# Designing a minibinder for a phage tail assembly protein

The target is a phage tail assembly protein from Burkholderiaceae.

Target sequence: MTHSNPDTTPSTDPTATNRQADPFQPFCTLELCLPIEVNGEPVQSLTVRRPTVRDNILAVKAGKAQNMVPAEEDLQLFAGLTGLTPPQLMQLDMADFLALQEIYANFLKRPPKS

Starting binder sequence: QSPEEDAQEALEELESLFPRLEEAGADPDVIEDLKEQGADTGGMSAEDRHYHLRFVATLARFELNKVLAAQ

Structure prediction before any mutation:
Amino acid sequence: MTHSNPDTTPSTDPTATNRQADPFQPFCTLELCLPIEVNGEPVQSLTVRRPTVRDNILAVKAGKAQNMVPAEEDLQLFAGLTGLTPPQLMQLDMADFLALQEIYANFLKRPPKS
Amino acid sequence: QSPEEDAQEALEELESLFPRLEEAGADPDVIEDLKEQGADTGGMSAEDRHYHLRFVATLARFELNKVLAAQ
Repeated sequence: MTHSNPDTTPSTDPTATNRQADPFQPFCTLELCLPIEVNGEPVQSLTVRRPTVRDNILAVKAGKAQNMVPAEEDLQLFAGLTGLTPPQLMQLDMADFLALQEIYANFLKRPPKS
Repeated sequence: QSPEEDAQEALEELESLFPRLEEAGADPDVIEDLKEQGADTGGMSAEDRHYHLRFVATLARFELNKVLAAQ
């Protein structure tokens, strides 16, 4: 179904960000303005996978269970999409946090057929 | 609290965001799309309406943040 091309060469530098929306891209790479620490190591970029309905429901449930404010609930959602923990994500510069929000919203846009 | 109360809170949160989006100068077509998504709850249980409305409210909050950051 997807037109995905396995021509991912081993150089694997993810600096090539998505320049055009592809409706079936499974991941987006976010280059961080400021690195964060994950398990004692600096991290300069995040891989963000496409959200599912399950991701949204789990974040809402966690937020309700712990009476989270909206930003904390968003961290639950993004934790599921990035594979990090909410405390690790709390280190994000606000510009990087806003970029995650935009990436999330962009995944949900249906590309024009034409 | 009950699923009906949760759904009502989510609806109120979403509805509070529309005037903020308008004041910030968000694209009227995006605002209208969010309103249509929020109104599209026919046949949902209260629990499903709660999750749906929280989802639409999240989209609205992210759009507002995007518009405000662009200023």

All structures and binding outcomes here are computed predictions, and none has been measured.

## Around target V60, K64 and E73

The first candidate carries D6E, in the binder's first helix, where D6 forms a salt bridge with target K64. The swap is predicted to hurt binding relative to the starting design. E6 keeps the bridge and also rests against K64, so the contacts do not explain the loss.

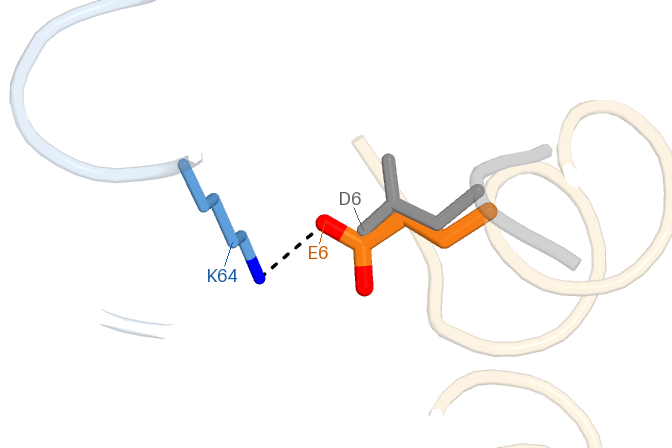
D6E beside target K64, with the old side chain in gray, the new one in orange and target residues in blue. Dashes in these pictures mark polar contacts in a single prediction; the discussion ignores those that don't recur across predictions.

R54Y changes the binder's third helix, where R54 lies against target V60 and pairs with target E73. After this swap the binder is expected to bind much more loosely, and no reliable bound structure emerges. Tyrosine cannot supply a positive charge for E73, and its rigid ring may fit poorly here.

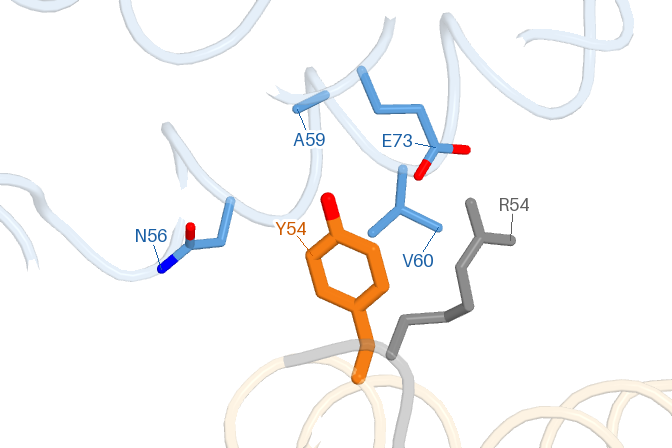
R54Y with target N56, A59, V60 and E73.

H50W, in the same helix, replaces a histidine that only grazes target V60. With it in place, the binder is predicted to outperform the starting design. W50 lies against both V60 and target K64, and binder Q1 gains a backbone hydrogen bond to K64. The larger ring probably covers nonpolar surface that histidine hardly reaches. This becomes the best design so far.

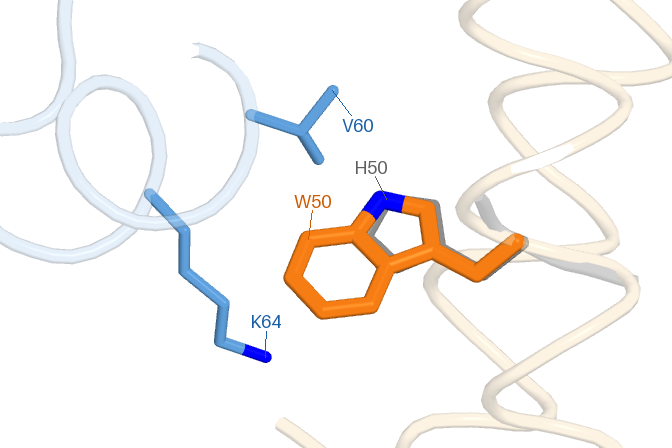
H50W with target V60 and K64.

The next candidate combines R54K and K66R. Binder R54 contacts target V60 and E73, while binder K66 sits near the like charge of target K109. As a variant of the best design so far, it is a stronger predicted binder. K54 keeps both contacts, salt bridge included, and R66 rests against target E102, no longer close to K109. Reduced repulsion may help, but neither swap can be credited alone. Both are carried forward.

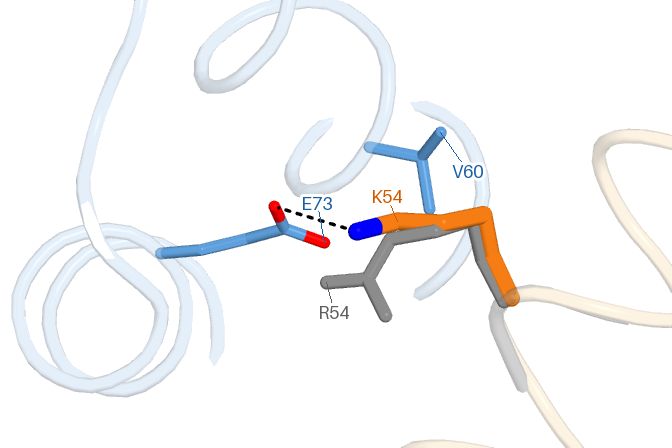
R54K with target V60 and E73.

## Along the binder's third helix

Y51W and T58A come together. Binder Y51 nestles against target I57, V60 and K61, while binder T58 only skims target D74 and Y104. The pair is predicted to hurt binding severely and is dropped. The model finds no convincing placement for the binder. Tryptophan may be too bulky at 51, though the loss of threonine could also contribute.

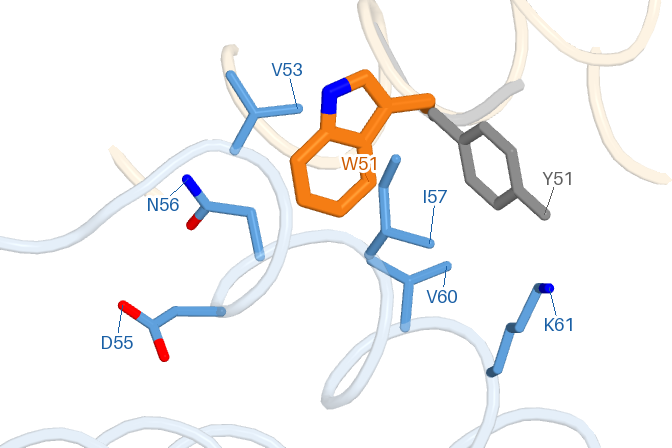
Y51W, laid onto the earlier design's pose, with target V53, D55, N56, I57, V60 and K61.

F55R replaces a binder ring that leans on target N56 and L108. Afterwards the binder is expected to bind about as before. R55 touches the same residues, and binder L59 picks up contacts with target A105 and L108. Arginine's long carbon chain may stand in for the ring. With no clear gain, F55 stays.

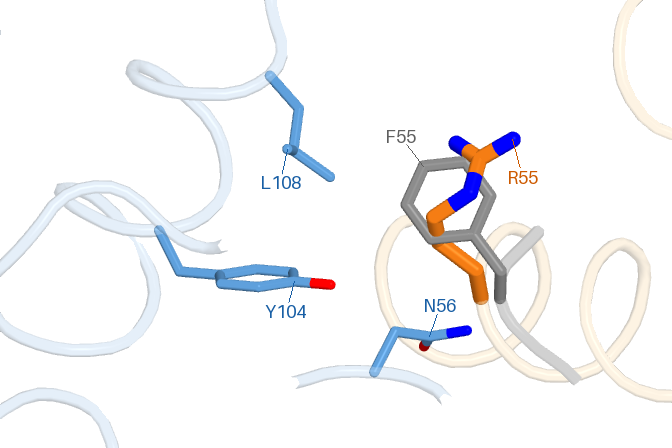
F55R with target N56, Y104 and L108.

N65T alters a binder residue that touches target L98 and hydrogen-bonds to target Q101. With threonine in place, the binder falls far below the best design so far in the predictions. T65 retains the L98 contact but loses the hydrogen bond, probably because its hydroxyl has less reach than asparagine's amide. N65 stays.

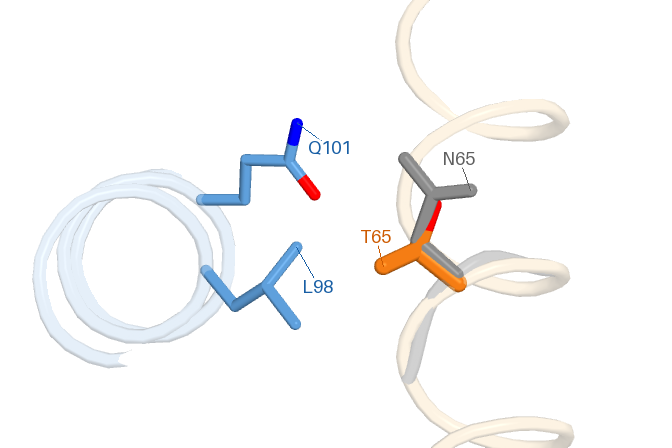
N65T with target L98 and Q101.

K54D reverses the charge of the binder lysine that contacts target V60 and pairs with target E73. This variant is a weaker predicted binder and is set aside. D54 still touches V60 but puts a negative charge beside E73, presumably turning attraction into repulsion.

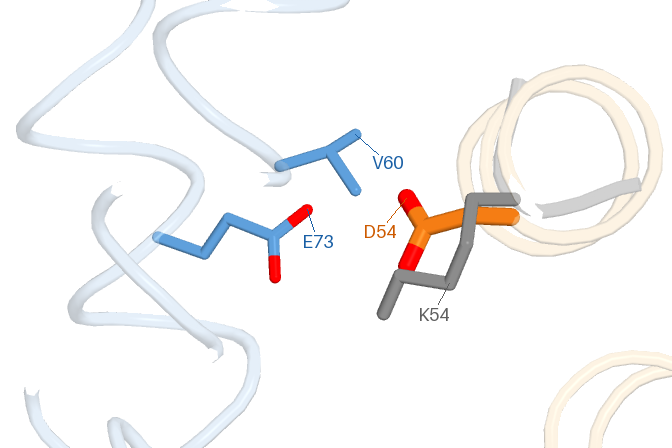
K54D with target V60 and E73.

Y51H puts a smaller ring where the binder's tyrosine meets target I57, V60 and K61. It is predicted to hurt binding and is not kept. H51 reaches the same residues. Elsewhere, binder L59 gains a contact with target L108, and binder R66 loses its contact with target E102. The smaller, more polar ring may cover the nonpolar patch less well.

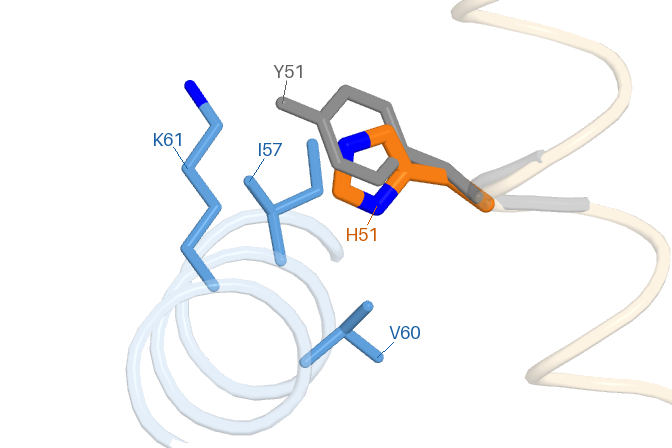
Y51H with target I57, V60 and K61.

W50Q and Y51V replace adjacent binder aromatics, W50 against target V60 and K64, and Y51 against target I57, V60 and K61. After both swaps the binder is predicted to bind far more loosely, so neither is kept. Q50 only brushes V60 and K64, and V51 makes just glancing contact with target N56, I57 and V60. Lost packing is the probable cause, though each swap's share is unknown.

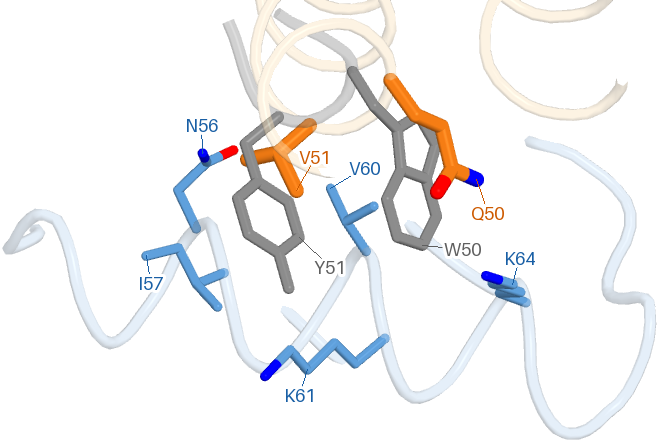
W50Q and Y51V with target N56, I57, V60, K61 and K64.

## The charged partners of target K64 and E73

D6E returns, now in the design carrying W50, K54 and R66, where binder D6 still pairs with target K64. With it in place, the binder is predicted to underperform the best design so far by a wide margin. E6 again keeps the salt bridge, leaving the drop unexplained by contacts. The longer, more flexible side chain may cost more to hold in position. D6 stays.

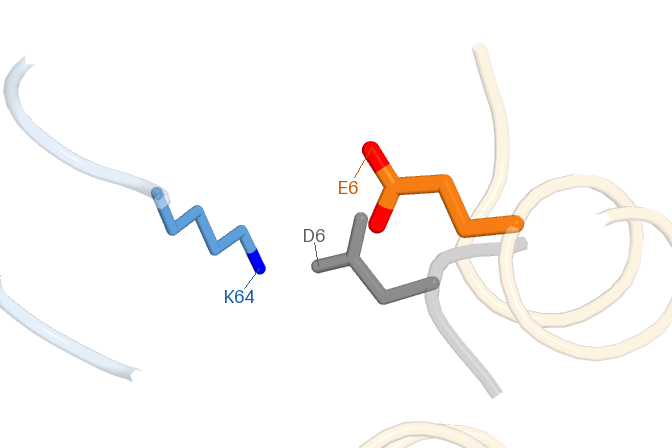
D6E with target K64.

K54Y replaces the binder lysine that lies against target V60 and bridges to target E73. This variant is a far weaker predicted binder and is dropped. As with R54Y, no dependable bound structure emerges. Tyrosine fares worse here than aspartate, which suggests a problem of shape in addition to the lost charge.

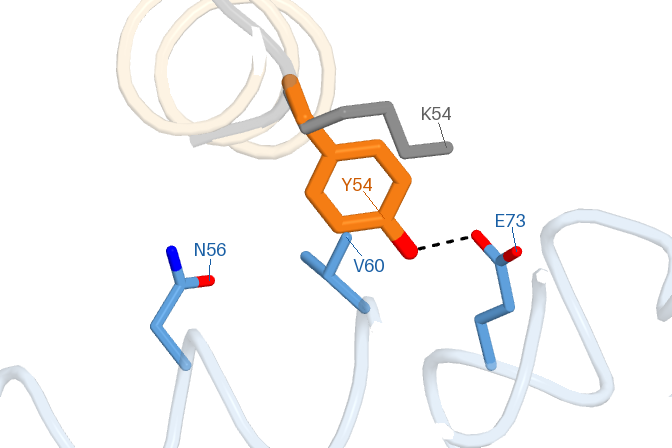
K54Y with target N56, V60 and E73.

Y51W is now paired with K54R. Binder Y51 contacts target I57, V60 and K61, and binder K54 contacts target V60 and E73. The pair is predicted to hurt binding badly, and the binder's placement becomes uncertain. Arginine at 54 was compatible with earlier designs, and both candidates containing W51 lose a reliable pose. Suspicion therefore falls on tryptophan, although it is never tested alone. Neither swap is kept.

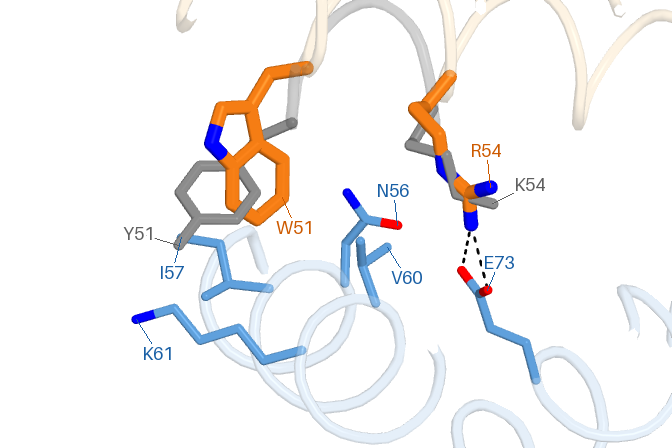
Y51W and K54R with target N56, I57, V60, K61 and E73.

## Near target D74 and Y104

T58R lengthens a third-helix binder residue that makes only faint contact with target D74 and Y104. After this swap the binder is predicted to bind more tightly. R58 forms salt bridges with target E73 and D74, hydrogen-bonds to target N56, and lies against target L77 and Y104. Binder Y51 also gains a backbone hydrogen bond to N56. Arginine seems to suit this mixed site, with its carbon chain for the nonpolar groups and its charged tip for the acids. This becomes the best design so far.

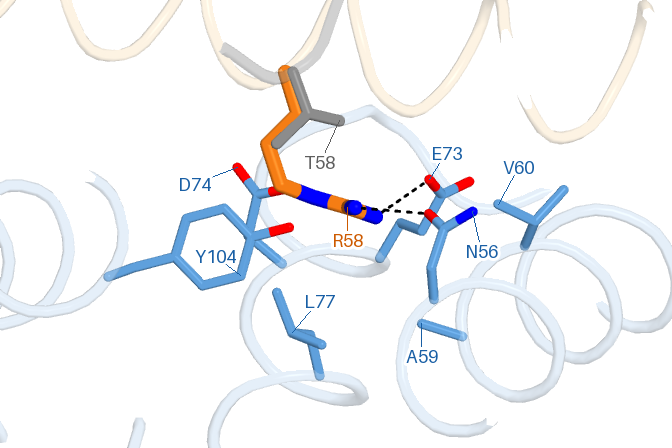
T58R with target N56, A59, V60, E73, D74, L77 and Y104.

## The binder's N-terminus

Q1S shortens the binder's first residue, which sits in a loop and now only grazes target K64. With serine in place, the binder is predicted to roughly match the best design so far. S1 makes a backbone hydrogen bond to K64, which may be worth little at a mobile chain end. Q1 stays.

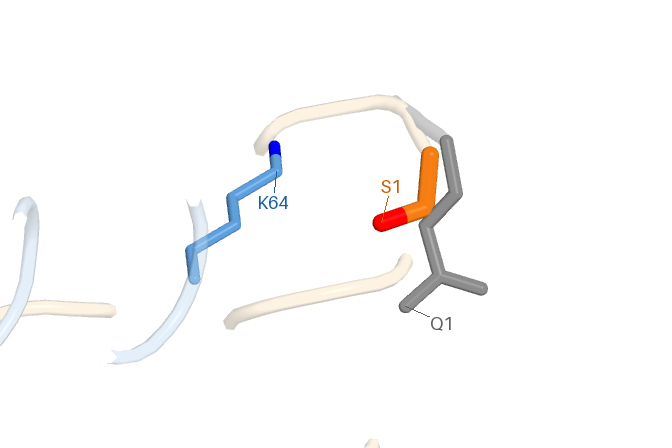
Q1S with target K64.

Q1R puts a positive charge in place of the same binder glutamine, at the fringe of target K64. This variant is about equally effective in the predictions and is not adopted. R1 also makes little contact with K64, suggesting that this side chain matters little.

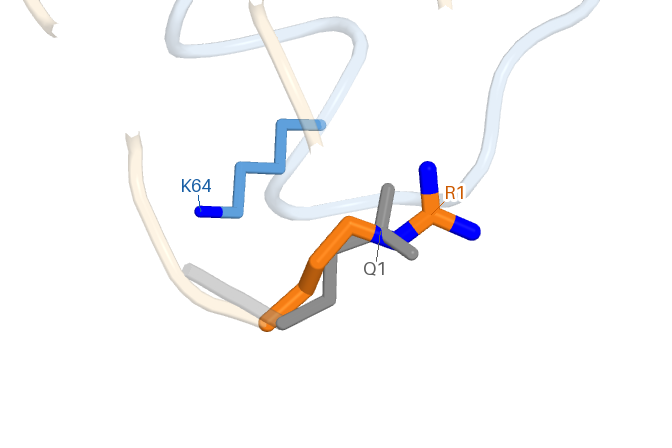
Q1R with target K64.

## The resulting design

The best design overall carries H50W, R54K, T58R and K66R. It is predicted to bind far better than the starting design, with a confidently modelled interface.

Final binder sequence: QSPEEDAQEALEELESLFPRLEEAGADPDVIEDLKEQGADTGGMSAEDRWYHLKFVARLARFELNRVLAAQ

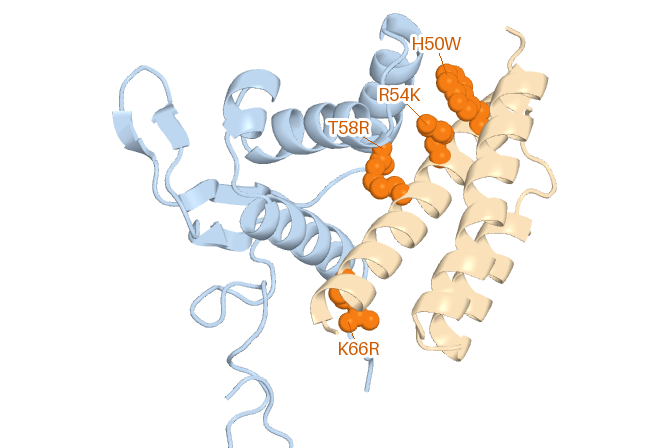
The whole final complex, with the target in pale blue, the binder in pale orange and the side chains that differ from the start as orange spheres.

## What this target wants

The predictions favor a binder helix that combines aromatic packing with well-placed positive charges. Around target I57, V60, K61 and K64, they favor tryptophan at binder position 50 and tyrosine at 51. Facing target E73 and D74, they favor lysine or arginine at 54 and a far-reaching arginine at 58. They also favor asparagine at 65, which hydrogen-bonds to target Q101, and aspartate at 6, opposite target K64.

Binder L59, R61 and F62 complete the modelled interface but are never varied. L59 meets target Y104 and L108, R61 touches target P70 and pairs with D74, and F62 lies against target D74, F78, Q101 and Y104. Binder positions 1 and 55 tolerate the swaps tried, and the separate value of R66 is unresolved.

In the binder, the predictions argue against aspartate or tyrosine at 54, histidine and probably tryptophan at 51, shrinking 50 and 51 together, threonine at 65, and glutamate at 6, even though it preserves the salt bridge.